Designing a minibinder against a Thermoleophilia ATPase domain

The target was a histidine kinase/HSP90-like ATPase domain-containing protein from Thermoleophilia, possibly just one domain of it.

Target sequence: MPAPDKISFETPLHGEFGPVVRLIVGGIAARADFGFEAMDDLQLAVERLLAEAGSDGDVKLSFELRADGIRTRIGPLPEREIAQALQDPEGAPGTLTLGRILSAVVDSYGVEESTDGHIVVRLEKLGRGGP

The starting design was an 84-residue helical minibinder: NNIVEEFREAIDKFAEKIEKLLDEVKDNEEDKEELGEIADDYFDRIEERIDELIKYDPENKEEFESLKNLVQEKRSYLKKIALN

Folding the sequences together gives this model.
């Protein structure tokens, strides 16, 4: 079977690149035949994750377009800040955390191998087609 | 009608997600304000997409306007919940 399509780009974490990232993620979601809900959810997840990453350096986003959805990998991200933000809601009852937001808008997320205090975050969003 | 129902489902589902998050942070006013901003940003974008559809498909304007009314109802409902 052929490998799924993969699209990657890099962006600085600082500055006003958020609108560009949103546009690109929207185009990728449209390519994967996402409905409006799934597209908006993925855009929100990416935006909130990048907001937690701080303002130093560049980040690579890669999107694997699968038959049933999109697997997104984002990194390198600062491990300490992101791991804390992704903490189990039980450890931060009654507060709005990145983990709570991601749990509401993506089907799963996780932290991949850390290196030198940096991690890659994986997001899984299943498509919910139109007709 | 297919697009209208897709928008309706998206609006309903998003509001449900925000309501659930508001319940989880109910005693934290700063977090409720942040959720309000996330919701307003989402609803602003949905309205922009609806306005584009009205421009390109004015024959279905009444149905698209009903979606904007639904967005307004969801904004009002979520604000009421956030005040509790």
């Amino acid at each position: 079977m052929p490998a799924p399509d993969k699209i990657s780009f890099e962006t600085p974490l600082h500055g006003e690149f958020g609108p560009v990232v949103r546009l690109i993620v929207g185009g990728i979601a449209a390519r994967a035949d996402f409905g409006f809900e799934a597209m908006d959810d993925l855009q929100l997840a990416v935006e909130r994750l990048l907001a937690e990453a701080g303002s130093d350096g560049d980040v690579k986003l890669s999107f694997e377009l699968r038959a049933d959805g999109i697997r997104t990998r984002i990194g390198p991200l600062p491990e300490r800040e992101i791991a804390q933000a992704l903490q189990d809601p039980e450890g931060a009852p009654g507060t709005l955390t990145l983990g709570r937001i991601l749990s509401a808008v993506v089907d799963s997320y996780g932290v991949e191998e850390s290196t030198d205090g940096h991690i890659v975050v994986r997001l899984e969003k299943l498509g919910r087609g139109g007709p | 009608n297919n697009i209208v129902e897709e928008f309706r489902e998206a609006i309903d589902k998003f509001a449900e997600k925000i309501e659930k998050l508001l319940d989880e942070v109910k005693d934290n006013e700063e977090d409720k304000e942040e959720l309000g901003e996330i919701a307003d940003d989402y609803f602003d974008r949905i309205e922009e997409r609806i306005d584009e559809l009205i421009k390109y498909d004015p024959e279905n304007k009444e149905e698209f306007e009903s979606l904007k009314n639904l967005v307004q109802e969801k904004r009002s409902y979520l604000k009421k919940i956030a005040l509790n």

The site on the target included an acidic helical patch of Glu37, Asp40 and Asp41, flanked by Phe36 and Leu44. It extended to a loop of Gly94, Thr95 and Leu96, and to Arg100 and Ala104 on a helix. Arg22, Arg48, Lys125 and Arg128 supplied further positive charge. The binder faced this surface with its first two helices.

Every structure and change in binding described here came from a computational prediction, and none was measured. Each design made one swap in the current lead, initially the starting design, and was compared with that lead.

Design 1. We begin on the binder's first helix, with arginine in place of Glu9, which sat near the like charge of the target's Glu37. Predicted affinity was essentially unchanged, and the lead stayed. The arginine formed a salt bridge with Glu37 but also approached the target's Arg128, so it may have traded one repulsion for another.

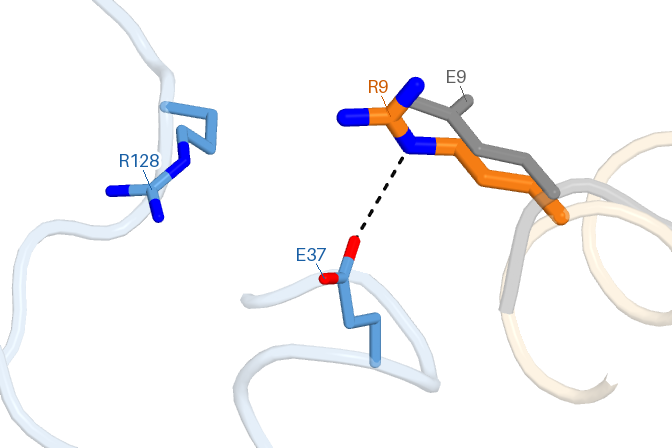
Arginine in place of Glu9 near Glu37 and Arg128, with the old side chain in gray, the new one in orange and target residues in blue. Each close-up shows one of several predicted models, with close polar atoms joined by dashes; some don't hold up in repeat predictions, and the text doesn't count them.

Design 2. Further along that helix, methionine went in place of Val25, which rested against the target's Gly94, Thr95 and Leu96. Predicted affinity fell sharply. Methionine reached the same loop residues, while the binder's Glu24 stopped packing against the target's Arg100. Perhaps the longer side chain crowded a space suited to valine.

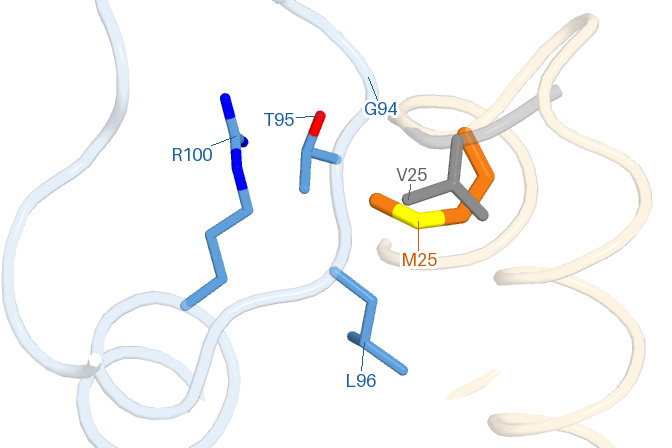
Methionine in place of Val25, with the target's Gly94, Thr95, Leu96 and Arg100.

Design 3. On the second helix came alanine in place of Arg49, the salt-bridge partner of the target's Asp40. This design was expected to be a much weaker binder. It could not be placed reliably on the target, so its contacts were unknown, but alanine has neither the reach nor the charge to pair with Asp40.

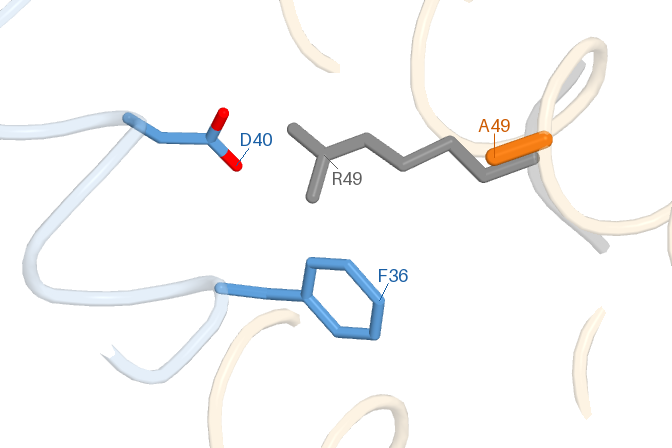
Alanine in place of Arg49, with the target's Phe36 and Asp40.

Design 4. Isoleucine went in place of Glu24, a first-helix residue that lay against the target's Arg100 and formed a salt bridge with it. Predicted affinity rose, and this became the current lead. Isoleucine kept the packing and gave up the charge pair. An exposed salt bridge may barely repay the cost of stripping water from its partners, which could explain why it was dispensable.

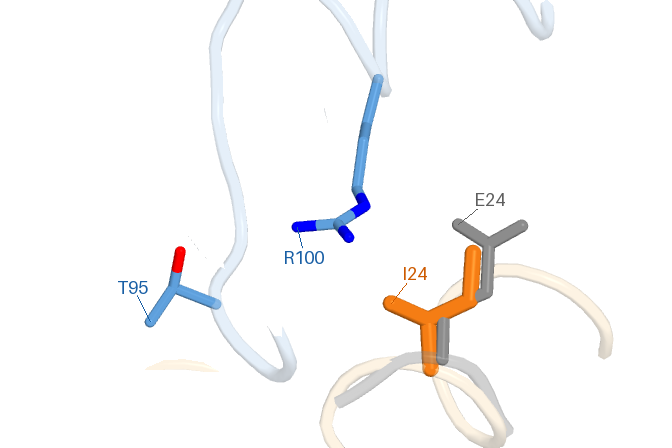
Isoleucine in place of Glu24, with the target's Thr95 and Arg100.

Design 5. Next came lysine in place of Arg49, the binder residue paired with the target's Asp40. The design ranked lower than the lead. Lysine preserved the salt bridge, but the binder's Glu6 lost its hydrogen bond to the backbone of the target's Phe36. Charge alone was apparently insufficient, and arginine's reach or broad, flat tip may have mattered too.

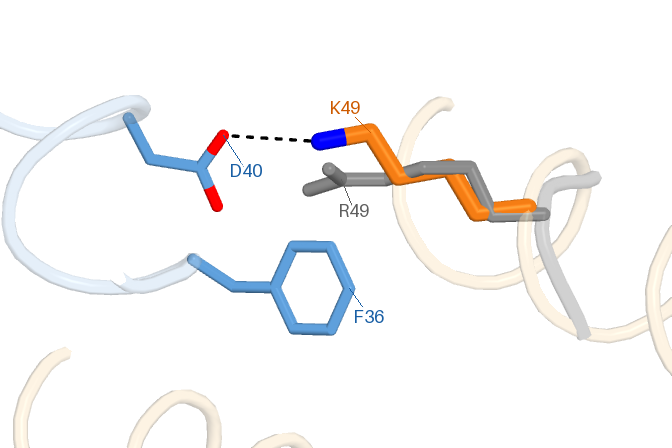
Lysine in place of Arg49, with the target's Phe36 and Asp40.

Design 6. Near the start of the first helix, alanine went in place of Glu6, which touched the target's Gly35 and Phe36 and hydrogen-bonded to the Phe36 backbone. The swap was predicted to be damaging. Alanine still met Phe36, but the Gly35 contact and the hydrogen bond disappeared with nothing to replace them, a plausible cause.

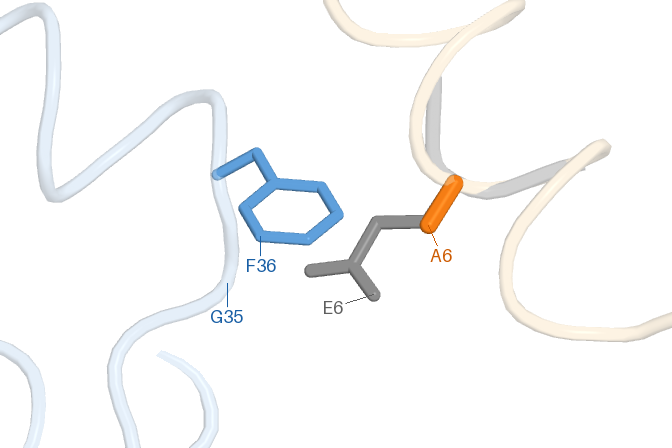
Alanine in place of Glu6, with the target's Gly35 and Phe36.

Design 7. What about aspartate in place of Glu6, shortening the acid that reached the target's Gly35 and Phe36? This was predicted to be tolerated, and the lead was unchanged. Aspartate lost the same contacts as alanine but gained a salt bridge with the target's Arg128, which probably compensated.

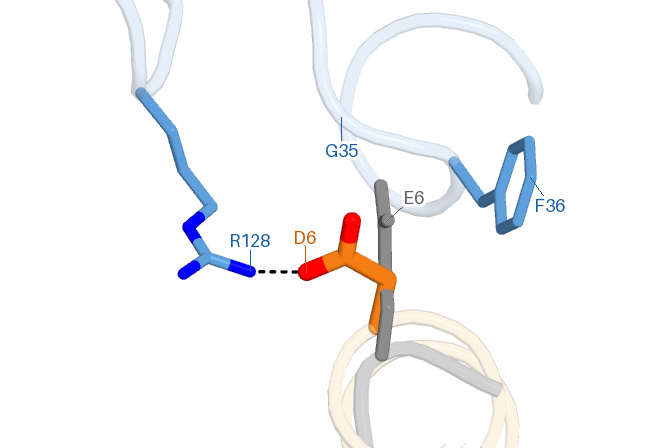
Aspartate in place of Glu6, with the target's Gly35, Phe36 and Arg128.

Design 8. Arginine in place of Glu6 reversed the charge at that same contact with Gly35 and Phe36. Predicted affinity fell. The arginine only grazed Phe36 and, like alanine, seemed to offer no substitute for the hydrogen bond. The binder's Glu9 also moved away from the target's Glu37, but any relief was evidently too small.

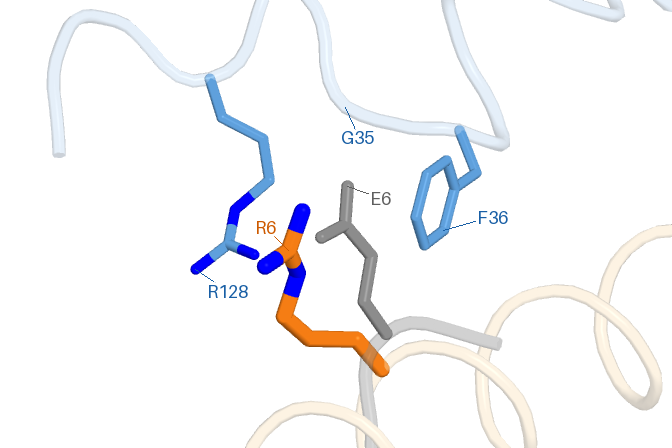
Arginine in place of Glu6, with the target's Gly35, Phe36 and Arg128.

Design 9. Phenylalanine went in place of Arg49, putting an aromatic ring where the salt bridge to the target's Asp40 had been. The design ranked far lower. The ring made no lasting contact with the target, and the binder's Glu6 again lost its backbone hydrogen bond. Bulk apparently could not stand in for charge, and arginine remained the best residue tried here.

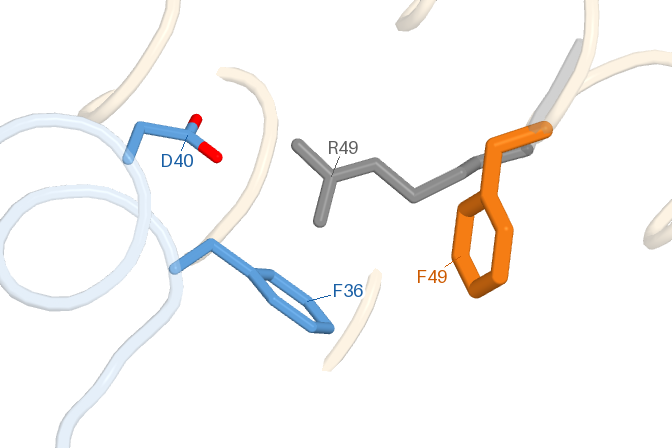
Phenylalanine in place of Arg49, with the target's Phe36 and Asp40.

Design 10. Back on the first helix came phenylalanine in place of Leu21, which leaned on the target's Arg100. A much weaker binder was expected from this swap. No dependable arrangement of the complex emerged, so the idea that the rigid ring was too large remained a guess.

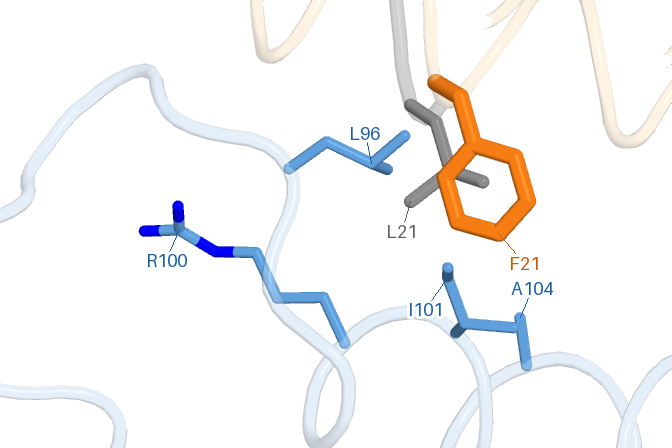
Phenylalanine in place of Leu21, with the target's Leu96, Arg100, Ile101 and Ala104.

Design 11. Lysine went in place of Phe14, a first-helix residue with no consistent target contact. The swap was predicted to be advantageous, and the current lead now carried both Ile24 and Lys14. The lysine lay against the target's Glu37 and Asp40 and formed salt bridges with both and with Asp41. A flexible positive side chain probably suited this cluster of acids.

The surrounding interface shifted too. The binder's Leu21 gained contact with Ala104, and its Tyr42 with Phe36 and Glu37, while its Glu6 left Phe36 and paired with Arg128.

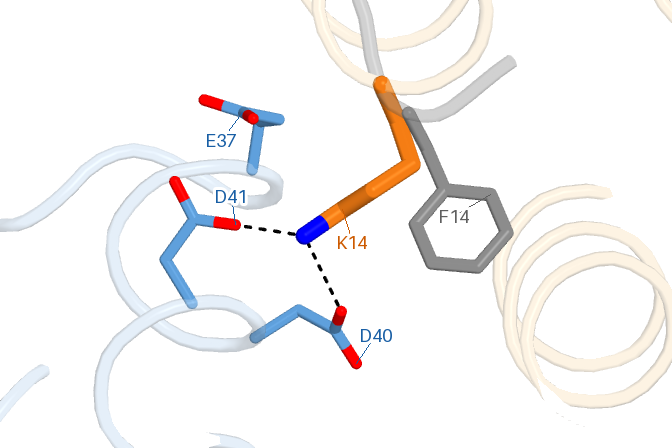
Lysine in place of Phe14, with the target's Glu37, Asp40 and Asp41.

Design 12. In this lead, lysine went in place of Glu6, now the partner of the target's Arg128. The design ranked about level and was not carried forward. Lysine gave up the salt bridge and touched Pro131, at the end of the target chain. Having left Phe36, position 6 may have become less important than it was in the earlier lead.

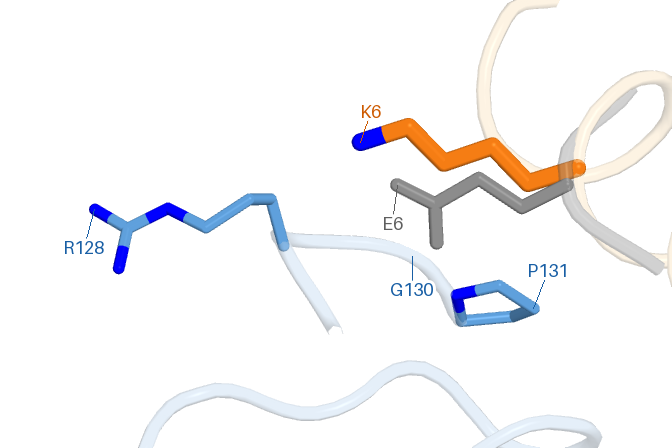
Lysine in place of Glu6, with the target's Arg128, Gly130 and Pro131.

Design 13. Glutamate in place of Lys14 changed the residue bridging the target's Glu37, Asp40 and Asp41. Predicted affinity fell steeply. Those salt bridges vanished, the glutamate sat close to the negative Asp41, and the binder's Tyr42 lost touch with Glu37. This supported the view that the patch favored positive charge at position 14.

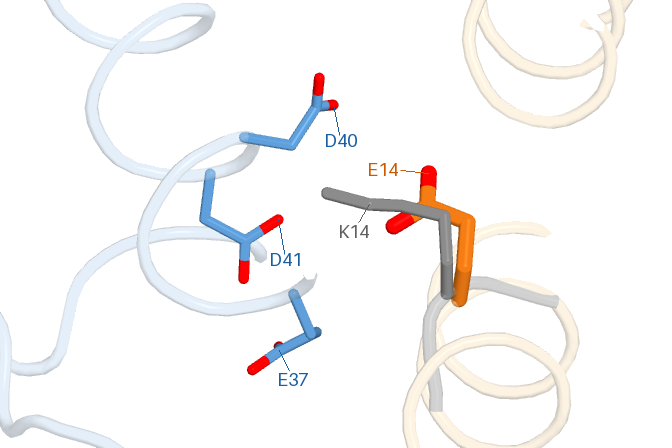
Glutamate in place of Lys14, with the target's Glu37, Asp40 and Asp41.

Design 14. Serine went in place of Ile24, which rested on the target's Arg100. Predicted affinity held steady, and the lead kept isoleucine. Serine only brushed Gly94, Thr95 and Arg100. Since such a small residue did about as well, the earlier gain may have owed more to removing glutamate than to adding hydrophobic packing.

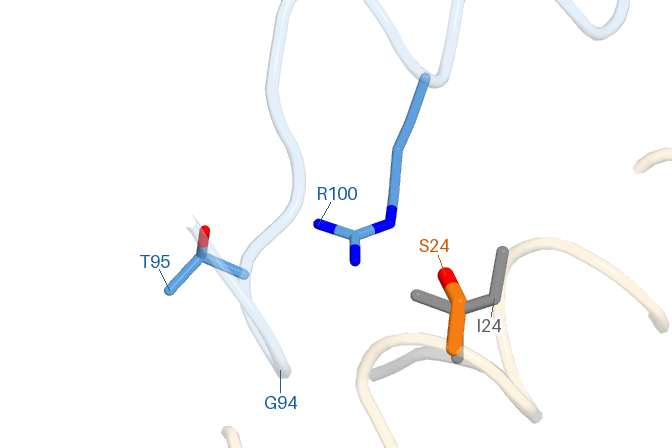
Serine in place of Ile24, with the target's Gly94, Thr95 and Arg100.

Design 15. Next was arginine in place of Lys17, a first-helix residue that formed salt bridges with the target's Glu37 and Asp41 and lay near its Lys125. The swap was predicted to be severely damaging. Arginine kept those interactions and added a hydrogen bond to the Ala104 backbone. However, the binder's Lys14 lost its packing on Glu37 and Asp40 and its salt bridge with Asp40, suggesting that the bulkier residue disturbed its neighbor.

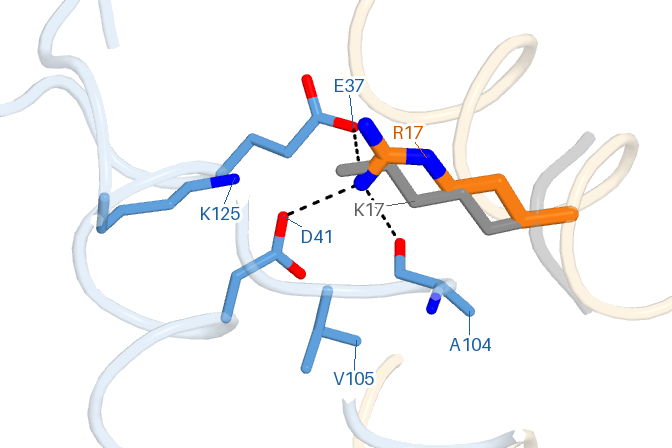
Arginine in place of Lys17, with the target's Glu37, Asp41, Ala104, Val105 and Lys125.

Design 16. One turn back along the helix, tyrosine went in place of Lys13, which lay against the target's Glu37. The result ranked much lower. Tyrosine scarcely reached Glu37, and although the binder's Tyr42 gained a hydrogen bond to that acid, its Lys14 stopped packing on Asp40 and its Leu21 left Ala104. Losing a positive charge near the patch and unsettling the helix may both have contributed.

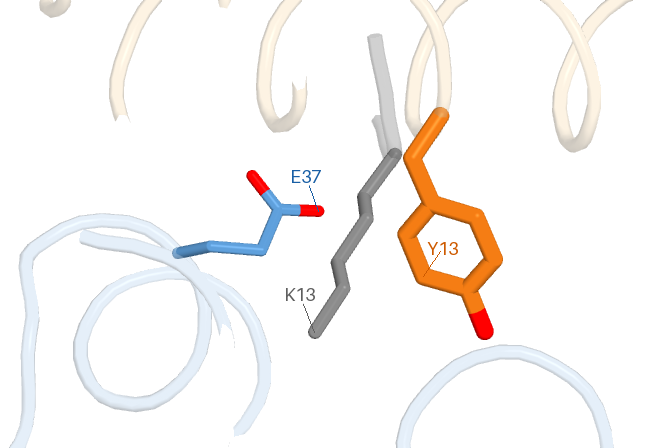
Tyrosine in place of Lys13, with the target's Glu37.

Design 17. Asparagine went in place of Val25, which in this lead contacted the target's Thr95 and Leu96. This design was expected to be a weaker binder. Asparagine left the loop to touch and hydrogen-bond to Arg100, while the binder's Asp31 gained a hydrogen bond to the Thr95 backbone. Taken with methionine, this suggested that the loop preferred a side chain both compact and nonpolar.

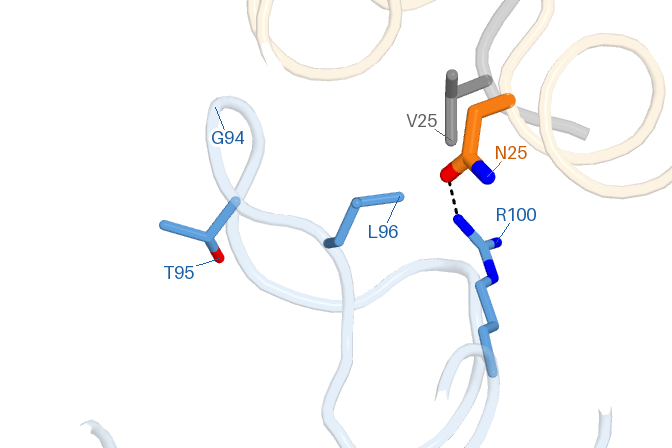
Asparagine in place of Val25, with the target's Gly94, Thr95, Leu96 and Arg100.

Design 18. On the second helix came valine in place of Glu34, which formed a salt bridge with the target's Arg48 and touched its Leu96. Predicted affinity hardly moved, and the lead stood. Valine retained only the Leu96 contact, so the salt bridge probably contributed little, or nonpolar packing offset its loss.

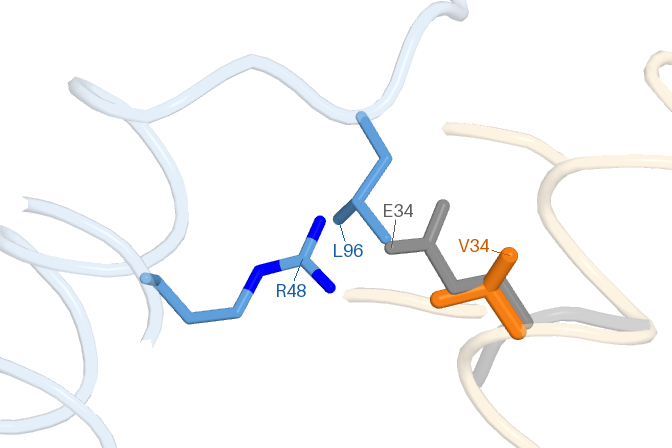
Valine in place of Glu34, with the target's Arg48 and Leu96.

Design 19. Arginine went in place of Asp31, a second-helix residue that sat against the target's Thr95 and Leu96 and hydrogen-bonded to the Leu96 backbone. The design ranked far below the lead. Arginine lost those interactions and merely skimmed Gly94. A short acid can accept a hydrogen bond from a backbone amide, a role that arginine probably could not fill.

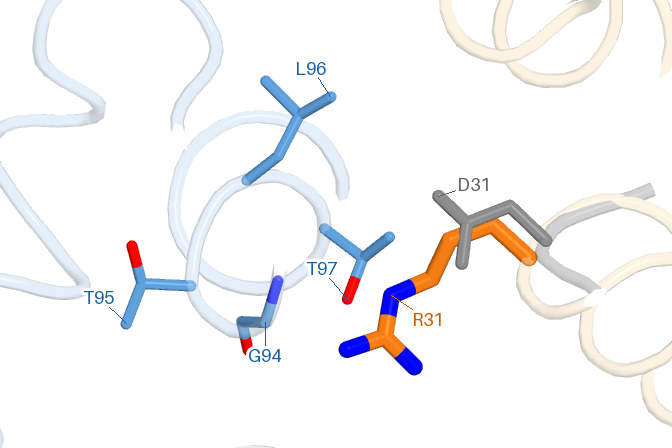
Arginine in place of Asp31, with the target's Gly94, Thr95, Leu96 and Thr97.

The best design overall was design 11, with isoleucine in place of Glu24 and lysine in place of Phe14. It ranked higher than the start, and its interface was predicted with confidence.

Final sequence: NNIVEEFREAIDKKAEKIEKLLDIVKDNEEDKEELGEIADDYFDRIEERIDELIKYDPENKEEFESLKNLVQEKRSYLKKIALN

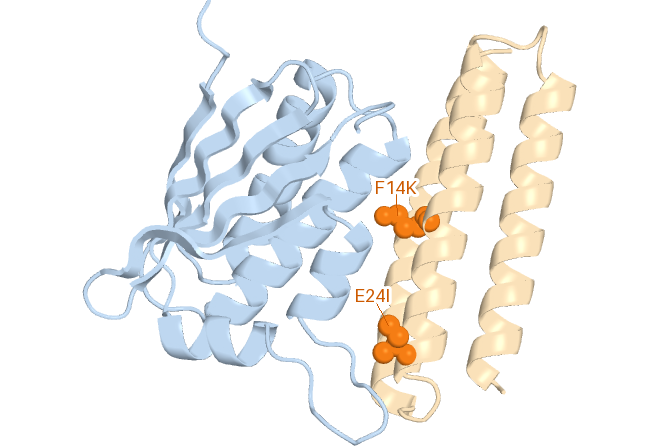
The final complex, with the target in pale blue, the binder in pale orange and the side chains that differ from the start as orange spheres.

So what did this target want? Above all, the predictions favored positive charge facing its Glu37, Asp40 and Asp41, supplied by binder lysines at 13, 14 and 17. Glutamate at 14, tyrosine at 13 and even arginine at 17 were strongly disfavored. Arginine was preferred at binder position 49, although it was tested only before Lys14 arrived. In the final model it rested on the target's Phe36, while the binder's Arg45 paired with Asp40.

Around the target's Leu96 and Arg100, the predictions favored leucine at binder position 21, valine at 25 and aspartate at 31, with larger residues best avoided at all three. Position 24 did well with an uncharged residue. The binder's Phe7, Leu35, Ile38 and Tyr42 added packing but were never varied. Positions 9 and 34 accepted the swaps tried, and position 6 favored an acid in the earlier lead but accepted lysine later. Throughout, a new salt bridge or hydrogen bond was no guarantee of higher predicted affinity, especially when it came at the expense of existing contacts.